# Mutating a nanobody against a helix-turn-helix protein

The target is a helix-turn-helix DNA binding domain protein from Micrococcaceae.

Target sequence: MTVTVEQLEQALTTLDQVVAAVNIGRGSMVASYGHRTSSGSQEHAPLPVDVDLIDKKVAAHRLLMDRALRIALETNQPLTGRDVHSLTNYLYARAPWIVAQLWGLDFYKAVVEHTNGLDNARTRREPKVFAGRCAECDTDLYAVKGQPEARCGTCSATYEVLAWRDFARKHYGNYIGTPTDLSRKLSTPEYGIQVTADRIRKWAQRDKLERANPATNETGQPIPPAYRLNDVRDLYHNARRTPLEGRTA

Starting nanobody sequence, numbered sequentially along the chain: QVQLQESGGGLVQAGGSLRLSCAVSGSIFGLIIVDWYRQAPGKQRELVASLITTGSTLYADSVKGRFTITRDNAKNTVYLQMNSLKPEDTAVYYCHALGYDLDYDDDEAEYWGQGTQVTVSS

The predicted pose of the binder on its target:
């Protein structure tokens, strides 16, 4: 089995983006600890460092540094920087040469493994949001706040989160249901979104959701309000994120 | 606050040996690599040896077989053993480290020592 230039280039781009989305400083520690149930004493304690997340970020950096330095010394082509972004760019530019090496496949696998480990460790802290459906295999795509791309778990295709969410909203979100219907459907493994019917009703009461069904049936009798699934998804996502800026590799 | 302190430089005759030390102090939680660089008068600073903290070592061709980089984790110190010294090895030697320092920022931070002079006489 071999790796293609495009596969390695994409893997390096994805790792760079995942590392950039990880914040392990004091601000990140406070955000990670800030999910509370009303215990006042926990709000005054300093948060411990997330050792698992730190170890994974450090391990990814060491992987890139070791490989880039070996290439620089072997080929007499010096590094342009020692940060993760500079190292991934250095390796990206040399992907055709790397895939031809006996160790090229193993390096590709290590990059993917570290990316997945770091991404999984980060996402255990934040709820995932629906990012769209894979154009190739129709698998649902999920991403967390700050993740620039979503990768299909079935076919490994990647999509920019904001662009794909906009496309998917326009093309896939036609289901209409009552708040109870939407709460049930969104909570299934197919969608994986935890939102209560009461929360949906409150959004509607505050004019954040537009009714998607007629107010009366054919005989003029009132029918309960129903809403578009995709509108509820958008509100769920907005409640949990700062808008992504146009980050691309 | 991370600080790097070099020691062990000095004057030595060609063919002799020196051991440089780089003591890493302060709150560093994710050391990536420790390097030795050198800079001779009128020349650009060049990489001499690297120790990636997983144990990998790398050397410039001009010092392979003569220099050895090692680490003492208990003392948080990196050593450069320099054997069979040549006049061409005369330079200021700098310790350099890359790592993460939680107390200031979660970005990568580079740390440089002040340098230690090595002079190899003919």

All structures and binding effects described here are computed rather than measured.

## Round 1

How does a binder with p.His96Trp and p.Tyr100Val in CDR3 compare with the starting design in affinity?

Result: It is predicted to fall far short, so the start remains the working design. Binder Tyr100 lies against target Lys57, Val58 and His61 and hydrogen-bonds to the histidine, while binder His96 grazes target Arg82. The variant cannot be placed reliably. Valine lacks tyrosine's reach and hydroxyl, a plausible cause, though the bulky tryptophan may contribute.

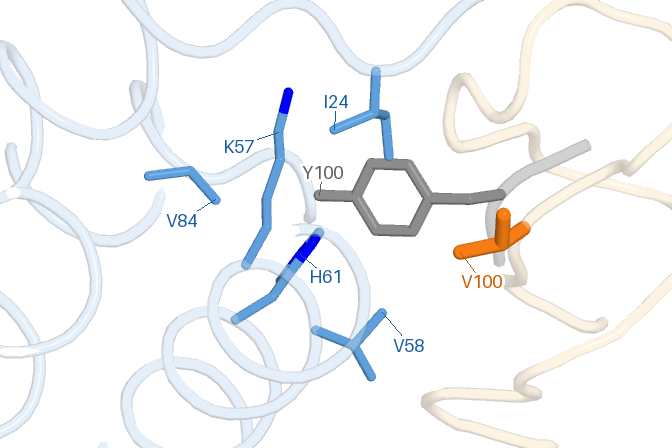
p.Tyr100Val overlaid on the earlier pose, with the old side chain gray, the new one orange, and target residues including Lys57, Val58 and His61 blue. In every panel, a dashed line is a polar contact in that particular model; the description keeps to bonds found in a majority of the models.

## Round 2

Would dropping the variant with p.Ile32Thr in CDR1 and p.Leu58Gln in CDR2 mean missing a better binder?

Result: No, drop it; predicted binding declines sharply. Binder Ile32 nestles among target Val58, His61, Arg62 and Met65, and binder Leu58 covers target Leu69, Arg70 and Leu73. No dependable binding mode emerges for the variant, perhaps because polar groups suit these largely greasy patches poorly.

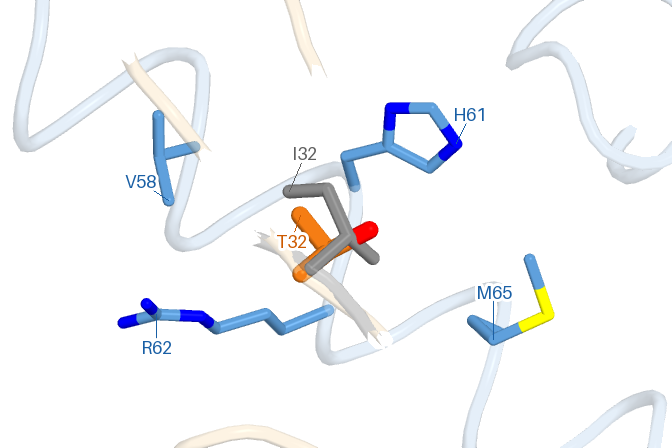
p.Ile32Thr overlaid on the earlier pose, beside target Val58, His61, Arg62 and Met65.

## Round 3

Statement: p.Phe29Tyr in CDR1 with p.Asp106Tyr in CDR3 would impair recognition of the target. True?

Result: Not true; predicted recognition improves, and both enter the working design. Binder Tyr29 keeps phenylalanine's contact with target Ile54 and adds a hydrogen bond to target Asp55. Binder residue 106 leaves target Asn23, Ile24 and Gly25 for the hydrophobic Val49 and Ile54, natural partners for a ring. The binder repositions, and its Leu102 loses its hold on target Val49. Either mutation could supply the gain.

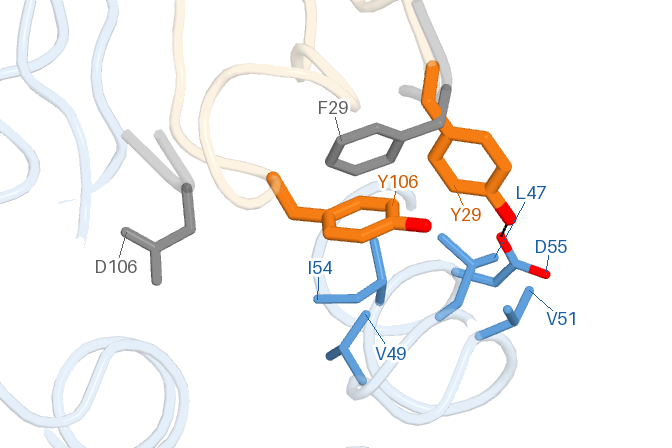
p.Asp106Tyr and p.Phe29Tyr near target Val49, Ile54 and Asp55, with the old binder overlaid on the new pose.

## Round 4

Could p.Tyr104Arg and p.Asp105Gly in CDR3 cost the binder some of its grip?

Result: No, the modelled grip tightens, and both are kept. Binder Tyr104 only brushes target Arg36, and arginine finds no lasting partner. Binder Asp105 has none either, while glycine skims target Arg26, Val49 and Ile54. These faint contacts do not explain the gain, though glycine's flexibility may help the loop settle.

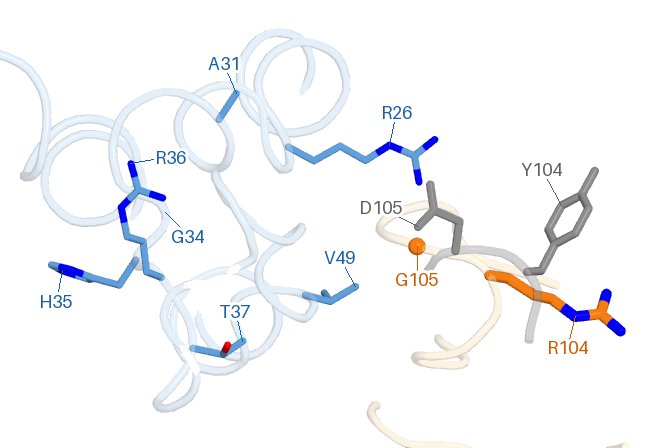
p.Asp105Gly and p.Tyr104Arg with target Arg26, Arg36 and Val49.

## Round 5

With p.Tyr59Arg in CDR2 and p.Leu102Tyr and p.Tyr106Lys in CDR3, does the binder become less sticky toward the target?

Result: Yes, it is predicted to be less sticky, and the working design stands. There, binder Tyr106 now sits among target Val22, Arg26, Val49, Leu53 and Ile54, hydrogen-bonding to the target's Asp50 backbone and, through its own backbone, to target Lys57. Lysine merely grazes target Ile24. That loss probably outweighs binder Tyr102's closer contact with target Val49. Binder residue 59 stays marginal, near target Leu73.

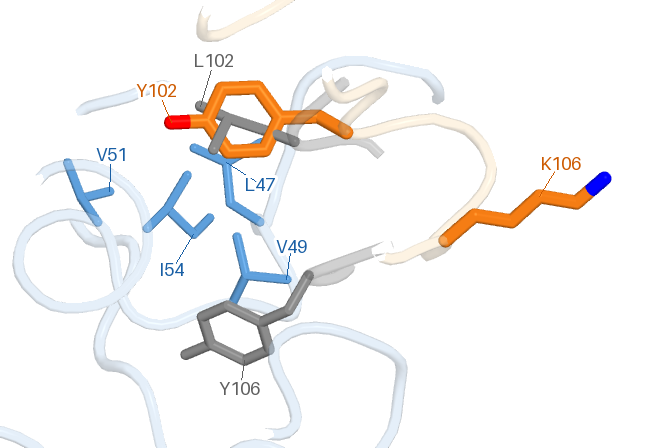
p.Tyr106Lys and p.Leu102Tyr with target Val49 and Ile54, the old binder overlaid on the new pose.

## Round 6

How does the variant with p.Asp35Tyr in CDR1 and p.Tyr106Trp in CDR3 compare with the working design in affinity?

Result: It falls short in the prediction and is set aside. Binder Asp35's salt bridge to target Arg82 gives way to packing and a hydrogen bond, although binder Glu110 gains a salt bridge to that arginine. Binder Trp106 reaches target Met29 but loses target Val49 and the Asp50 backbone bond. Either trade could be responsible.

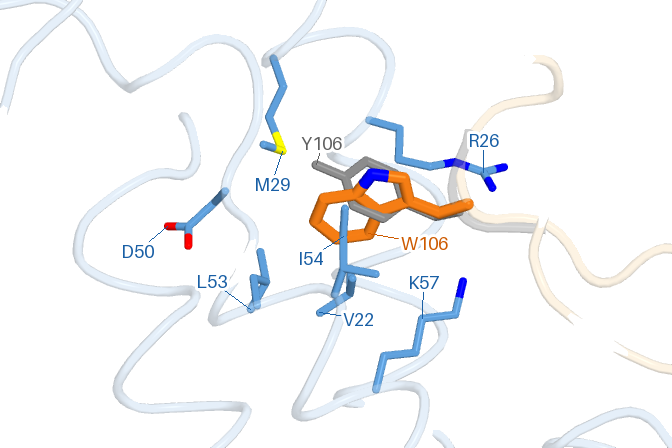
p.Tyr106Trp among target Val22, Met29, Asp50, Leu53 and Ile54.

## Round 7

Would discarding the variant with p.Ile52Val in CDR2 and p.Arg104Tyr in CDR3 mean missing a better binder?

Result: Yes, keep it; it is predicted to bind better and becomes the working design. Binder Ile52 rests on target Asp66, whereas the smaller valine also meets target Met65 and Leu69, suggesting a snugger fit to the helix. The restored binder Tyr104 only brushes target Val30, but nearby binder Leu102 gains target Val49 and Ile54, so either mutation may contribute.

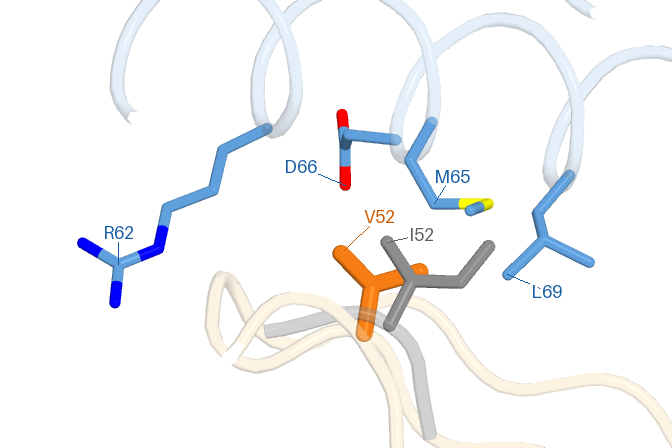
p.Ile52Val beside target Met65, Asp66 and Leu69, with the old binder overlaid on the new pose.

## Round 8

Statement: p.Val52Lys and p.Leu58Val in CDR2, with p.Tyr104Phe in CDR3, would impair recognition. True?

Result: True; predicted recognition is badly impaired, and none is kept. The variant has no trustworthy placement. Lysine brings a long, charged chain where binder Val52 fits against target Met65 and Leu69, a likely mismatch despite the target's adjacent Asp66. Replacing binder Leu58 may also disturb packing with target Leu69 and Leu73, while binder Tyr104 has little contact to lose.

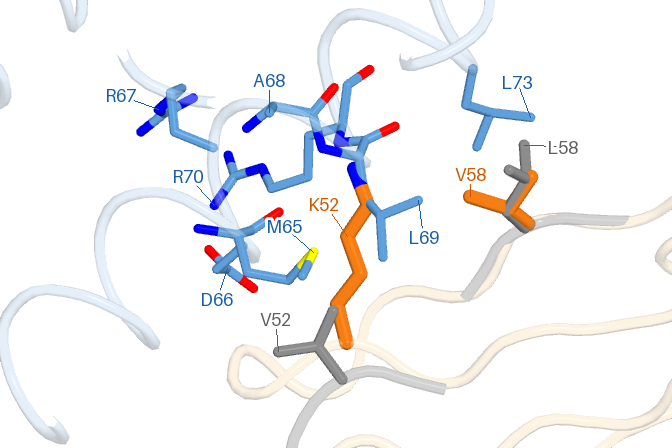
p.Val52Lys and p.Leu58Val overlaid on the earlier pose, along target Met65, Asp66, Leu69 and Leu73.

## Round 9

Could p.Leu31Arg and p.Ile32Tyr in CDR1 cost the binder some grip?

Result: Yes, the computed grip loosens greatly, and the working design is unchanged. Binder Leu31 hydrogen-bonds through its backbone to target Arg62, and binder Ile32 fits against target Val58, His61 and Met65. Without a credible model of the variant complex, the causes are conjecture: arginine may repel target Arg62, or tyrosine may be too large for isoleucine's niche.

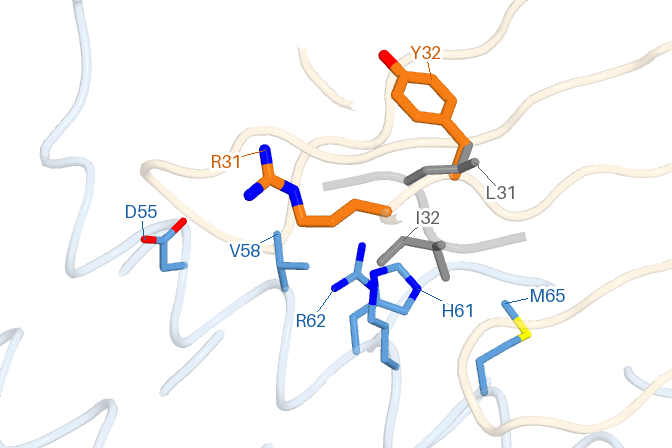
p.Ile32Tyr and p.Leu31Arg overlaid on the earlier pose, near target Val58, His61, Arg62 and Met65.

## Round 10

With p.Gly105Asp and p.Tyr106Asp in CDR3, does the binder become less sticky?

Result: Yes, far less sticky by prediction, so these reversions to the starting residues are dropped. The binder shifts, and its Asp105 meets target Arg26, but its Asp106 holds none of tyrosine's contacts. Adjacent carboxylates probably suit the hydrophobic patch around target Val49, Leu53 and Ile54 poorly. Binder Glu108 also ends up near the like-charged target Asp83.

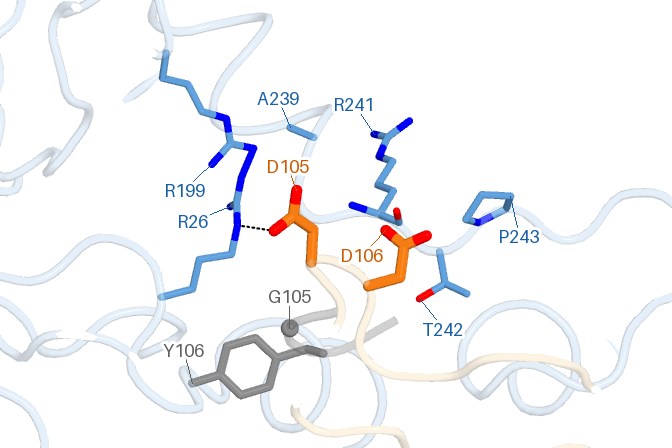
p.Tyr106Asp and p.Gly105Asp with target Arg26, Arg199 and Arg241, the old binder overlaid on the new pose.

## Round 11

How does the variant with p.Ser56Thr and p.Leu58Ala in CDR2 and p.Asp107Glu in CDR3 compare with the working design in affinity?

Result: It is predicted to outperform it, and all three are carried forward. Binder Thr56 keeps serine's hydrogen bond to target Asp66, adds one to target Arg70 and leans on target Leu69, plausibly through its extra methyl group. Binder Ala58, though small, still contacts target Leu69 and Leu73. The longer binder Glu107 settles against target Asn23, which aspartate only grazes. Their contributions cannot be separated.

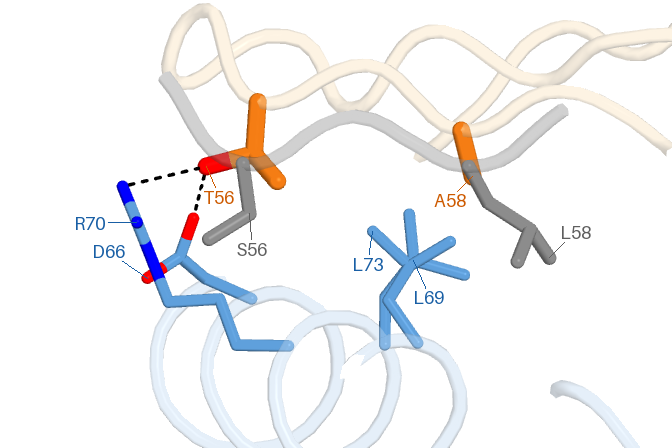
p.Ser56Thr and p.Leu58Ala against target Asp66, Leu69, Arg70 and Leu73.

## Round 12

Would leaving out the variant with p.Thr53Asn and p.Thr57Ser in CDR2 and p.Tyr100Asp in CDR3 mean missing a better binder?

Result: No, leave it out; expected binding declines steeply. No convincing complex is found. Aspartate cannot supply the ring that binder Tyr100 lays over target Lys57 and Val58, and asparagine may upset binder Thr53's hydrogen bond to target Arg62. Binder Thr57, only just reaching target Leu73, seems a less likely cause.

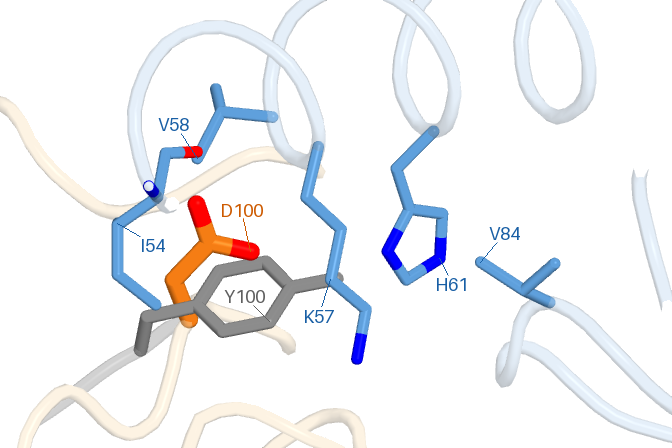
p.Tyr100Asp overlaid on the earlier pose, beside target Lys57, Val58 and His61.

## Round 13

Statement: p.Gly30Phe and p.Ile33Val in CDR1 would impair recognition. True?

Result: True; modelled recognition is impaired, and neither is adopted. Binder Phe30 presses on target Val58, which glycine only skims, and binder Val33 keeps isoleucine's contacts with target Met65 and Arg82. However, binder Tyr29 loses target Ile54 and Asp55, hydrogen bond included. A bulky replacement for glycine may reshape the loop at its neighbour's expense.

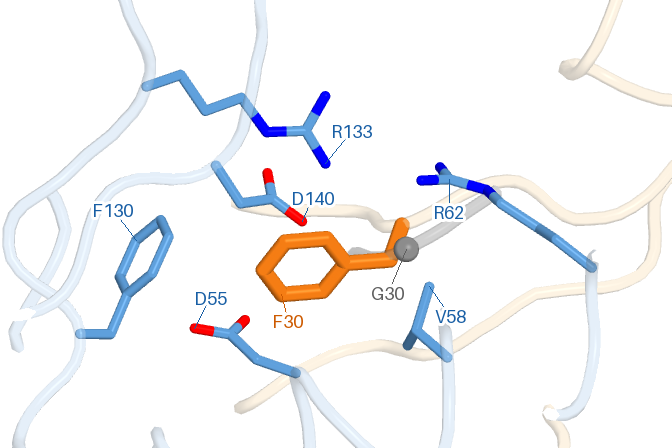
p.Gly30Phe near target Asp55, Val58 and Arg62, with the old binder overlaid on the new pose.

## Round 14

Could p.Tyr100Leu and p.Tyr106Phe in CDR3 cost the binder some of its hold?

Result: Yes, the predicted hold loosens greatly, so both tyrosines stay. Binder Leu100 keeps target Val58 but loses target Lys57 and the His61 hydrogen bond. Binder Phe106 retains considerable packing, yet no longer bonds to the target's Asp50 backbone, and the binder moves. The hydroxyls may therefore supply something that hydrophobic bulk cannot.

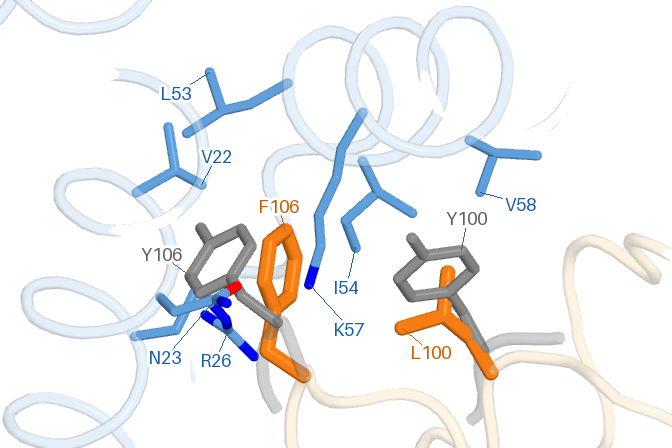
p.Tyr106Phe and p.Tyr100Leu with target Val22, Arg26, Ile54, Lys57 and Val58.

## Round 15

With p.Ala58Pro in CDR2 and p.Tyr100Phe and p.Leu102Trp in CDR3, does the binder become less sticky?

Result: Yes, it is computed to be much less sticky, and the working design stands. Binder Phe100 still covers target Lys57 and Val58 but lacks the hydrogen bond to target His61. Binder Pro58 loses target Leu69, and binder Trp102 loses target Ile54. Hydrogen bonds from binder Ser50 and Thr54 to the target also vanish, perhaps because proline distorts CDR2.

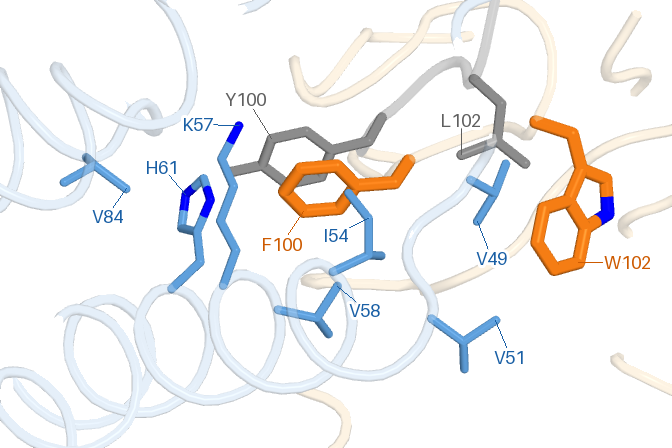
p.Tyr100Phe and p.Leu102Trp with target Val49, Ile54, Lys57, Val58 and His61.

## The final design

The best design is that of round 11, predicted to bind far better than the start. It carries p.Phe29Tyr, p.Ile52Val, p.Ser56Thr, p.Leu58Ala, p.Asp105Gly, p.Asp106Tyr and p.Asp107Glu.

Final sequence: QVQLQESGGGLVQAGGSLRLSCAVSGSIYGLIIVDWYRQAPGKQRELVASLVTTGTTAYADSVKGRFTITRDNAKNTVYLQMNSLKPEDTAVYYCHALGYDLDYGYEEAEYWGQGTQVTVSS

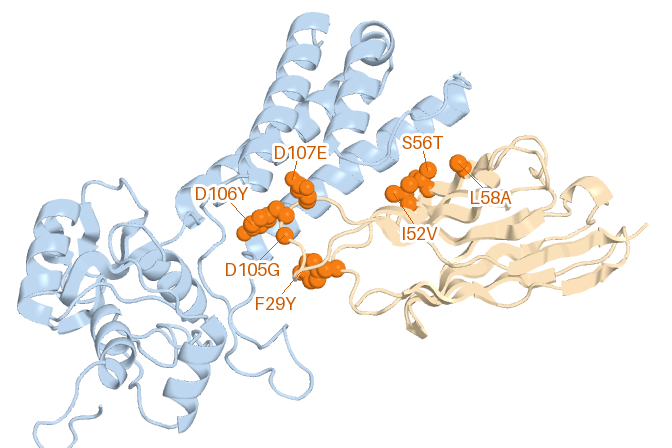
The whole final complex, with the target pale blue, the binder pale orange and side chains that differ from the start as orange spheres.

## What this target wants

Every round combines mutations, so preferences at single positions are inferences.

In CDR3, the predictions favor tyrosine at binder positions 100 and 106, where it combines packing with hydrogen bonding. The former covers target Lys57 and Val58 and bonds to His61. The latter lies among target Val22, Val49, Leu53 and Ile54 and bonds to the Asp50 backbone, flanked by binder Gly105 and Glu107.

Along the target helix from Val58 to Leu73, they favor modest aliphatic side chains: binder Ile32, Ile33, Val52 and Ala58. Polar partners meet the target's charges, with binder Tyr29 at target Asp55, binder Thr53 at target Arg62, binder Thr56 at target Asp66 and Arg70, and binder Asp35 at target Arg82.

The predictions disfavor variants that replace binder Tyr100 or Tyr106, even with another aromatic residue. They also argue against charge at binder positions 31 and 52, a polar or bulky residue at 32, bulk at 30 or 35, and glutamine or proline at 58.